The starting design is a 118-residue nanobody modelled against SdhE, an FAD assembly factor from Roseobacteraceae.

Target sequence: MSESLEIRRKRLLMRSMRRGIREMDLMLGSYAGRVVPLMTERELDAYEDLLAENDRDLYQWAMCPAEAPPRFRRLIEEISNTFREHVTCF

Starting nanobody: QVQLVESGGGLVQPGGSLRLSCVDSRSSISRSIPNWYRQAPGKERELVAALLTSTSSRYADSVKGRFTISRDNAKNTVYLQMRDLKPEDTAVYYCNLFNVRRFEDSPWGQGTQVTVSS

Backbone model:
């Protein structure tokens, strides 16, 4: 039983927007809305693995991408940089 | 009650180039993720380019290597440089600004028509 690419993208977008912590919802949701529609299946696999991590770890890695596991570091850096450039929280 | 105003479209032969422009009178472009969408007759609007940061952009596979999204904050303008245009690029092109802090898309403008025909 396979999931269509369109359905998968919608599911991952919903998972990005429904984390339950406002800053996480904004950061992941804003990123996913622009990037998930353009991801290859291989990129979606990596993103889905990232979304399976707990929110505390995701938050810590977004604040300090150097602490992210190597397998997520490039993705976390893109997410973090996208958010930081468009939000003035400092 | 300001809207995005797209311009720069027109009729062009295959292999040709066009540069689309999008101006936002609200002067909020620097806080937003600029995007370009297109809509061909009878099809749904599709995302073709997004400018994630000043140095990072993403493109649909169908336009990768041919289209470049950019912006000029001083002019409050977003661009889509289109090269090597093909008949399948024929569509109305819309720009959109996604405000990250507000989690809101800008209202849609009227778009600009791009027609590629031999």
């Amino acid at each position: 039983m396979s999931e269509s690419l369109e359905i998968r993208r919608k599911r991952l977008l919903m998972r990005s927007m429904r984390r339950g912590i406002r800053e996480m919802d904004l950061m992941l949701g804003s990123y996913a809305g622009r990037v998930v529609p353009l991801m290859t299946e291989r990129e979606l696999d990596a993103y889905e693995d990232l979304l399976a991590e707990n929110d505390r770890d995701l938050y810590q890695w977004a604040m300090c991408p150097a602490e992210a596991p190597p397998r997520f570091r490039r993705l976390i850096e893109e997410i973090s940089n996208t958010f930081r450039e468009h939000v003035t929280c400092f | 009650q300001v809207q995005l105003v797209e311009s720069g479209g027109g009729l062009v032969q295959p292999g040709g180039s066009l540069r689309l422009s999008c101006v936002d009178s609200r002067s909020s472009i620097s806080r937003s993720i600029p995007n370009w969408y297109r809509q061909a007759p009878g099809k749904e609007r599709e995302l073709v380019a997004a400018l994630l940061t000043s140095t990072s952009s993403r493109y649909a596979d169908s336009v990768k290597g041919r289209f470049t999204i950019s912006r000029d904050n001083a002019k409050n303008t977003v661009y889509l440089q289109m090269r090597d245009l093909k008949p399948e690029d024929t569509a109305v092109y819309y720009c959109n600004l996604f405000n990250v802090r507000r989690f809101e898309d800008s209202p849609w403008g009227q778009g600009t028509q791009v027609t590629v025909s031999s």

Residues are numbered sequentially along each chain, without an antibody numbering scheme. The structures and binding effects here are all computed and would need testing in the lab.

The nanobody sits across a mostly helical face of the target. Binder residues I33, N35, L47, A50, L52, F98 and D105 gather around the target's R34. CDR1 and CDR2 reach the target's E85 and H86, while the binder's R58 forms salt bridges with E43 and E78. In CDR3, V100 and F103 lie on either side of the target's S30. Each mutant is compared with the reference, the best design so far, which for now is the starting one.

Is the I33->L mutant a weaker or stronger partner for the target? Weaker, the prediction says. In CDR1, isoleucine touches the target's R34 and H86, whereas leucine keeps only H86. The binder's R58 also leaves the target's V35. The two side chains are equally large but branch at different carbons, so shape is the likely issue.

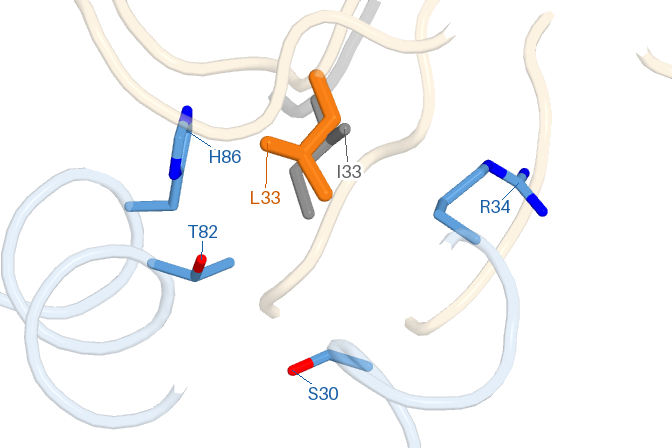
I33->L beside the target's R34 and H86, with the old side chain in gray, the new one in orange and target residues in blue. Only one of the repeated predictions is pictured each time, with dashes for its possible hydrogen bonds; only those that persist from model to model count as bonds in the text.

Is L52->H worth making? Probably not, as binding is predicted to fall. This CDR2 leucine lies against the target's R34, V35 and E78. Histidine retains only V35 of these, though it adds a backbone hydrogen bond to H86, and the binder's F98 and F103 both leave the target's S30. A flat, polar ring may fit here less well than leucine's hydrocarbon branches.

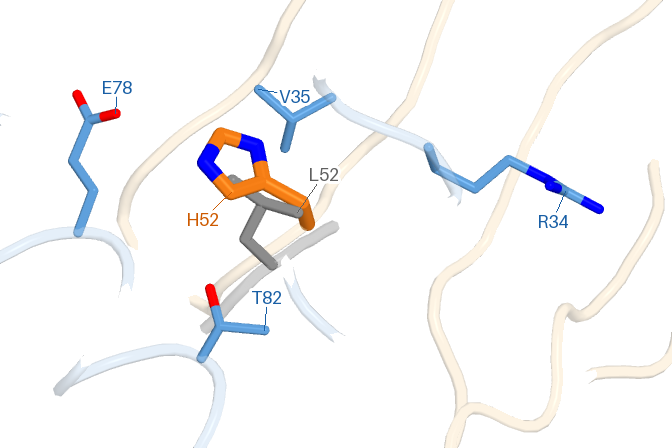
L52->H with the target's R34, V35, E78 and T82.

Would R31->N bind more weakly than the reference, or more strongly? More weakly, by the prediction. The CDR1 arginine only grazes the target's H86, and asparagine makes no lasting contact. Nearby, the binder's I33 trades the target's R34 and H86 for T82, so the cost may come indirectly, through how the loop sits.

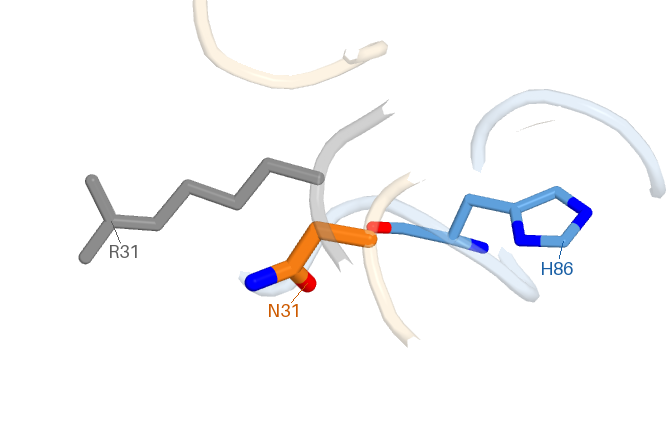
R31->N near the target's H86.

Does predicted binding go up, down or stay flat after S32->G? Up. This is despite the loss of a backbone hydrogen bond to the target's H86, which glycine merely brushes. Elsewhere, the binder's R31 reaches the target's F90, Y37 hydrogen-bonds to the target's R34, and R58 does the same with Y31, although I33 slips off R34. Glycine allows backbone angles that serine resists, which may let CDR1 settle differently. This mutant becomes the reference.

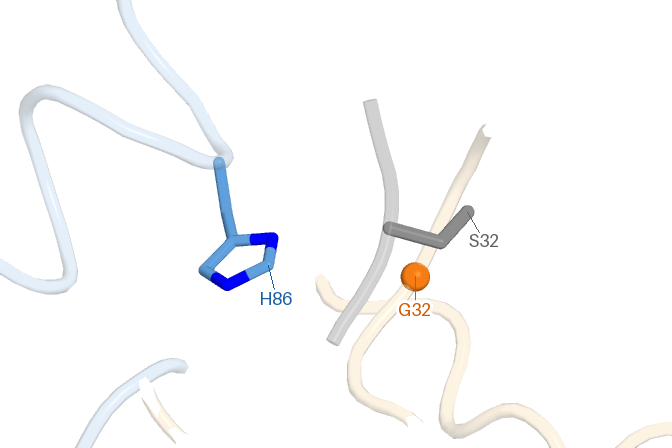
S32->G near the target's H86.

Is F98->W likely to strengthen binding? No, it is predicted to weaken it. The CDR3 phenylalanine rests against the target's G33 and R34, while tryptophan meets S30 and R34, and the whole pose shifts. CDR2 finds new contacts with the target's E78 and N81, but CDR1 loses its hold on F90 and H86. In this setting, the larger ring seems to fit at the expense of other contacts.

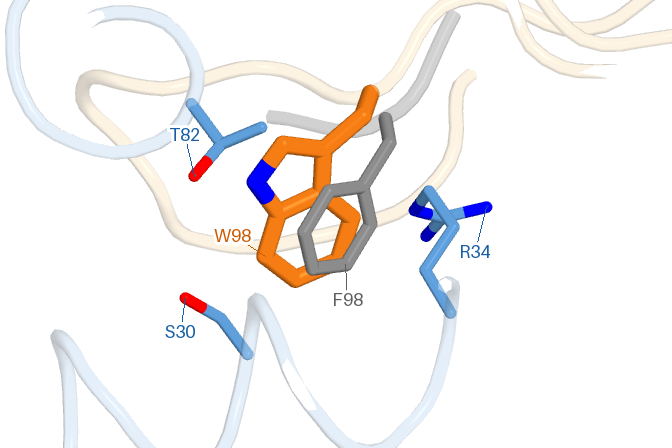
F98->W with the target's S30, R34 and T82, the old binder laid onto the new pose.

Do R31->Y, G32->A and L52->N together make a weaker or stronger partner? A much weaker one is predicted. In the reference, R31 touches the target's F90, G32 skims H86, and L52 meets V35 and bonds to H86 through its backbone. The mutant has no reliable placement on the target, so its contacts cannot be read. Losing glycine's flexibility or leucine's nonpolar surface could matter, but neither is tested alone here.

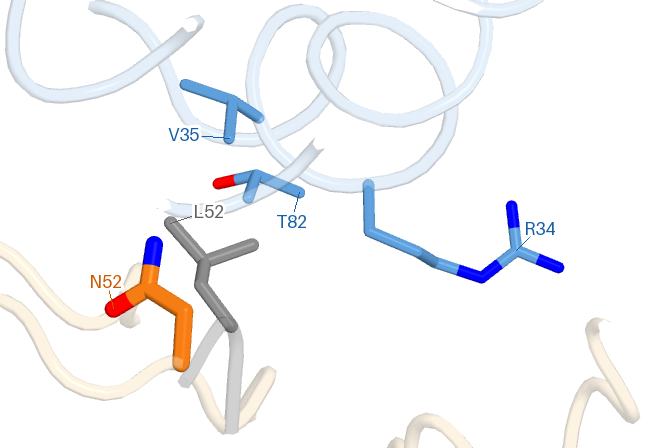
L52->N with the target's R34, V35 and T82, the mutant laid onto the earlier design's pose.

What about I33->R, L52->Y and R58->W: is that combination worthwhile? Probably not, since predicted binding drops sharply. These residues normally touch the target's H86 and V35, with R58 also supplying the salt bridges to E43 and E78. Again, no trustworthy pose emerges. Extra bulk in CDR2 and a positive charge near the target's R34 are plausible problems, but the blame cannot be divided.

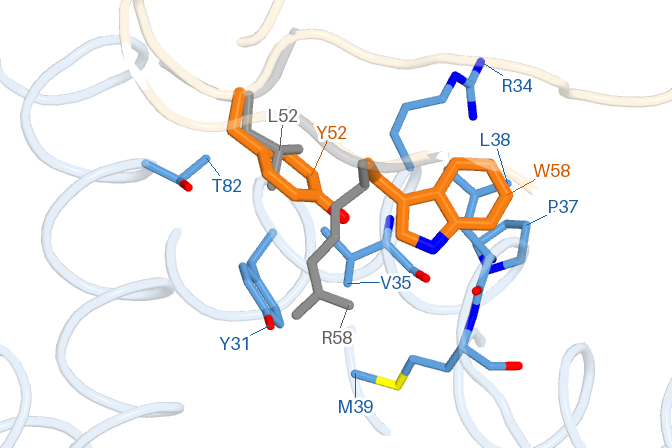
L52->Y and R58->W with the target's Y31, R34, V35 and L38, the mutant laid onto the earlier design's pose.

Would V100->H bind more weakly or more strongly than the reference? Far more weakly, according to the model. This CDR3 valine nestles among the target's S30, H86 and V87. Histidine loses V87, and the binder's framework residue L47 pulls away from the target's R34 and P37. The spot appears to suit a compact, nonpolar side chain better than a larger polar ring.

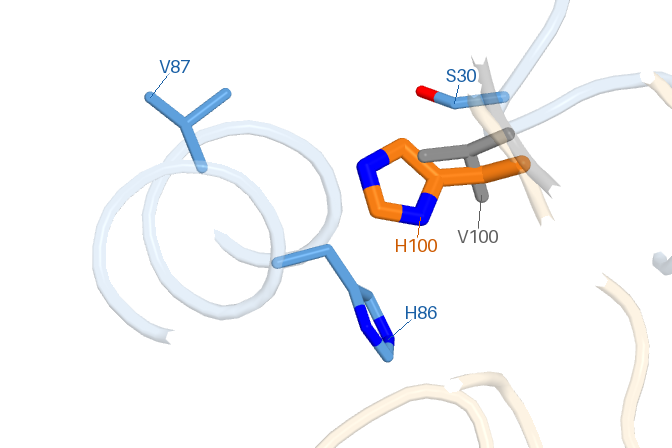
V100->H with the target's S30, H86 and V87.

Up, down or flat: where does predicted binding go after A50->V? Up. In the reference, this CDR2 alanine hardly reaches the target's R34 and L38. Valine sits properly against R34, and the binder's L52 gains contact with the target's T82. Arginine has a hydrocarbon stem beneath its charged tip, and valine's extra methyl groups plausibly fill space beside it. The new reference carries both G32 and V50.

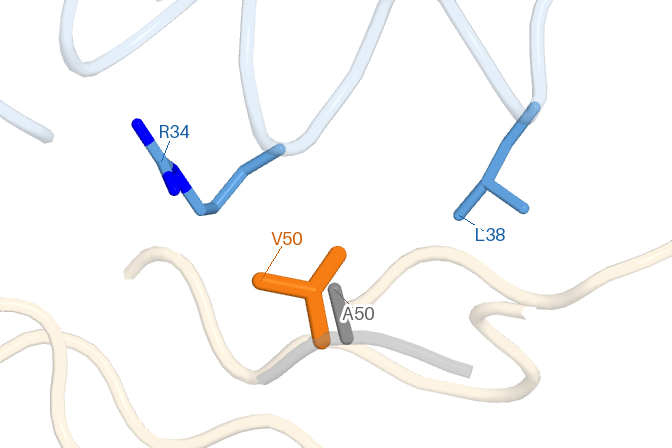
A50->V with the target's R34 and L38.

Is I33->L likely to strengthen binding on this background? No, a large loss is predicted. This time leucine touches the target's R34 and H86 just as isoleucine does, so the contacts do not explain the drop. Isoleucine has now come out ahead in both settings, perhaps because branching next to the backbone helps shape CDR1.

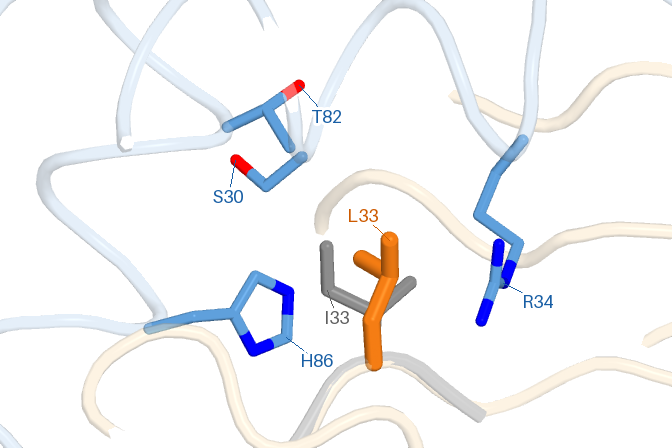
I33->L with the target's S30, R34, T82 and H86.

Is the V50->G mutant a weaker or stronger partner? Much weaker, the calculation suggests. Glycine has no side chain to replace valine against the target's R34. The binder's L52 picks up R34 but lets go of T82. With valine favored over both alanine and glycine, filling this space looks important.

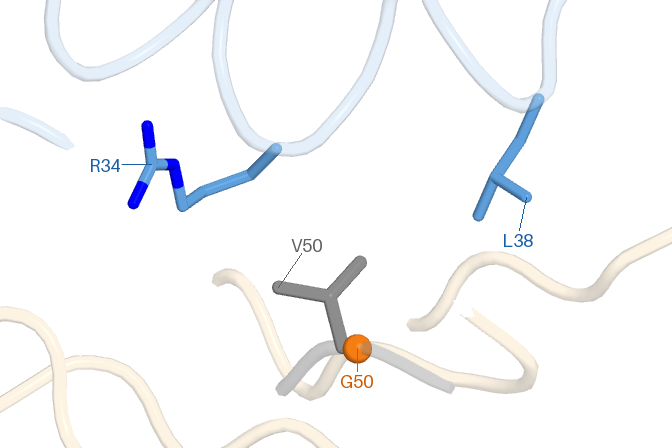
V50->G with the target's R34 and L38.

Would F103->W be worth having? Probably not, with a steep fall in binding predicted. The CDR3 phenylalanine spreads over the target's M17, L26, G29 and S30. Tryptophan keeps M17 and G29 but loses the others. Glycine leaves a helix surface open for a ring to lie against, and the smaller ring apparently matches this patch better.

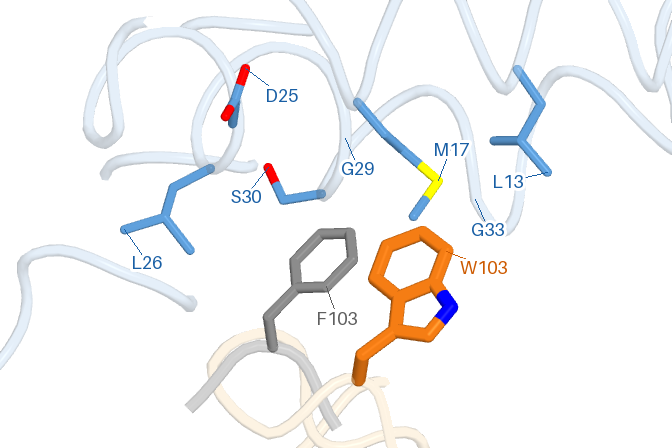
F103->W with the target's M17, L26, G29 and S30.

Would R31->I bind more weakly than the reference, or more strongly? Probably neither, as the two are predicted to be roughly equal. Arginine here only brushes the target's C89, and isoleucine finds no consistent partner. The charge thus seems dispensable, and its removal is an unlikely explanation for the earlier asparagine result. The reference keeps R31.

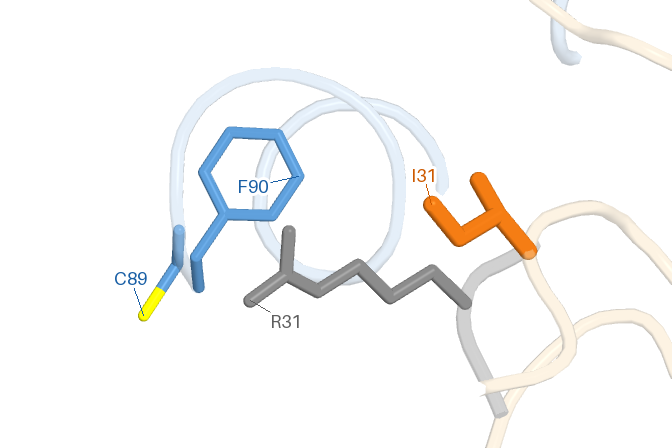
R31->I near the target's C89 and F90.

After L52->Y alone, is predicted binding up, down or flat? Down, by a lot. Tyrosine preserves leucine's contacts with the target's V35 and E78 and the backbone bond to H86, but loses T82. Farther away, the binder's L47 leaves the target's R34 and F103 leaves L26. As with histidine, a rigid, polar-edged ring seems a poor replacement for leucine.

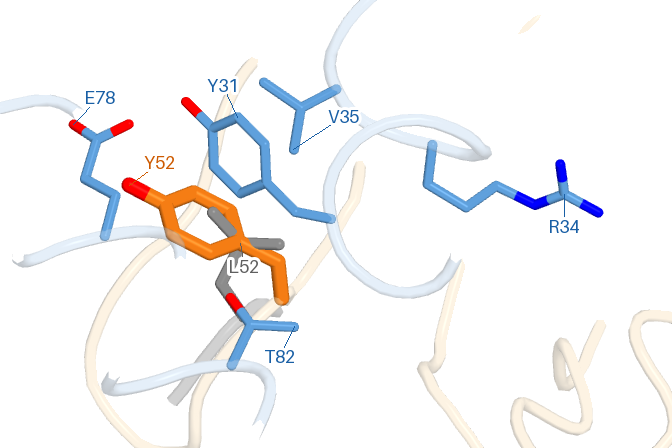
L52->Y with the target's Y31, R34, V35, E78 and T82.

Is R58->Y likely to strengthen binding? No, it is predicted to be about neutral. Tyrosine stays against the target's V35 and replaces the salt bridges to E43 and E78 with a hydrogen bond to E78, which the binder's S56 now bonds to as well. The salt bridges may be worth little, as is common where water competes for the charges. The reference is unchanged.

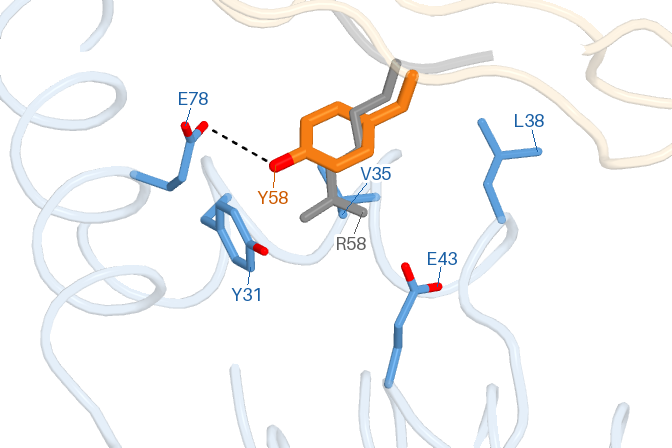
R58->Y with the target's V35, E43 and E78.

Is a mutant combining R58->V, F98->W and S106->G a weaker or stronger partner? Stronger, the prediction says. V58 gives up the salt bridges and the target's V35 for a nonpolar contact with L38. W98 keeps R34 and exchanges S30 for M17 and G33. Position 106, in CDR3, makes no regular target contact as serine or glycine. Tryptophan at 98 was unfavorable earlier, so its surroundings may matter, but no single substitution can take the credit. All three enter the reference.

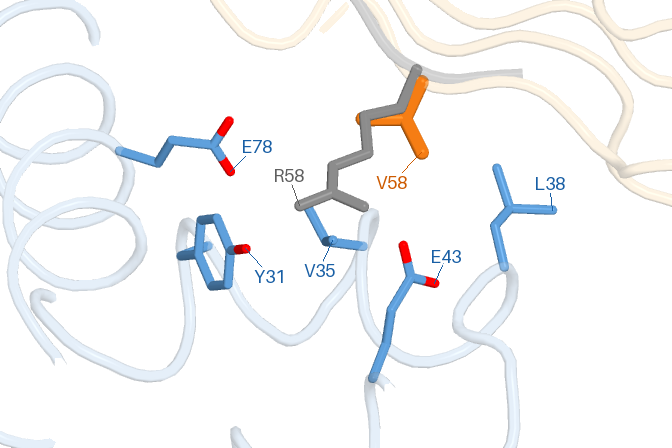
R58->V with the target's V35, L38, E43 and E78.

Is it worth making G32->S, V50->A and W98->F together? Probably not, because binding is predicted to fall a long way. These restore the starting residues while leaving V58 and G106 in place. S32 regains its backbone bond to the target's H86, but the binder's L52 loses its own. A50 still touches the target's R34, F98 trades M17 and G33 for S30, and the binder's Y37 loses its hydrogen bond to R34. The drop agrees with the earlier gains from G32 and V50, without showing what W98 contributes.

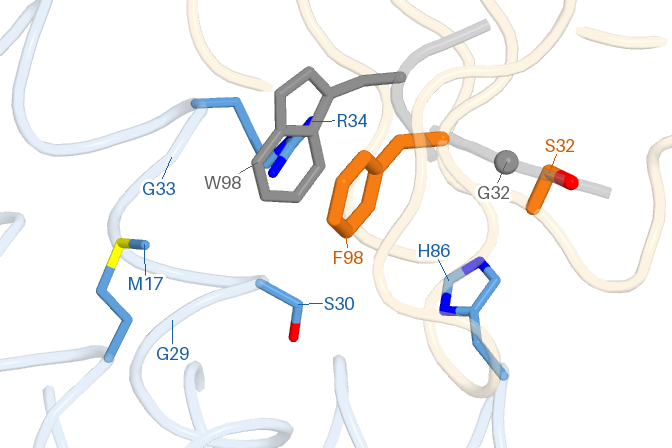
W98->F and G32->S with the target's M17, S30, G33, R34 and H86.

The best design overall carries S32->G, A50->V, R58->V, F98->W and S106->G. It is predicted to bind far better than the starting nanobody, and its interface is modelled with confidence.

Final nanobody: QVQLVESGGGLVQPGGSLRLSCVDSRSSISRGIPNWYRQAPGKERELVAVLLTSTSSVYADSVKGRFTISRDNAKNTVYLQMRDLKPEDTAVYYCNLWNVRRFEDGPWGQGTQVTVSS

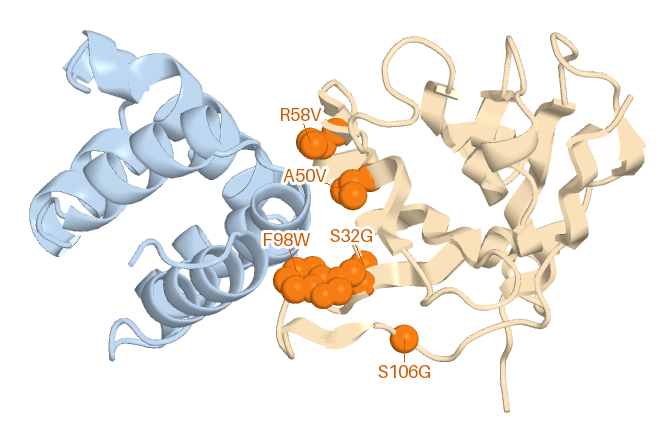
The whole final complex, with the target in pale blue, the binder in pale orange and side chains that differ from the start as orange spheres.

The predictions favor a binder that closely surrounds the target's R34, using isoleucine at 33, valine at 50, an aromatic ring at 98 and a hydrogen bond from Y37. They also favor leucine at 52 against the target's V35 and T82, compact valine at 100 between S30 and H86, and phenylalanine at 103 over M17, L26 and G29. Glycine is preferred to serine at 32, possibly for its flexibility. The binder's T53 and S54 hold the target's E85 in the final model, though neither is varied.

There is more freedom at binder positions 31 and 58, where positive charge appears optional, although asparagine at 31 fares worse. V58, W98 and G106 are supported only as a set. The models argue against leucine at 33, a smaller residue at 50, histidine or tyrosine at 52, histidine at 100 and tryptophan at 103. On this surface, they reward nonpolar side chains of the right shape more than extra bulk.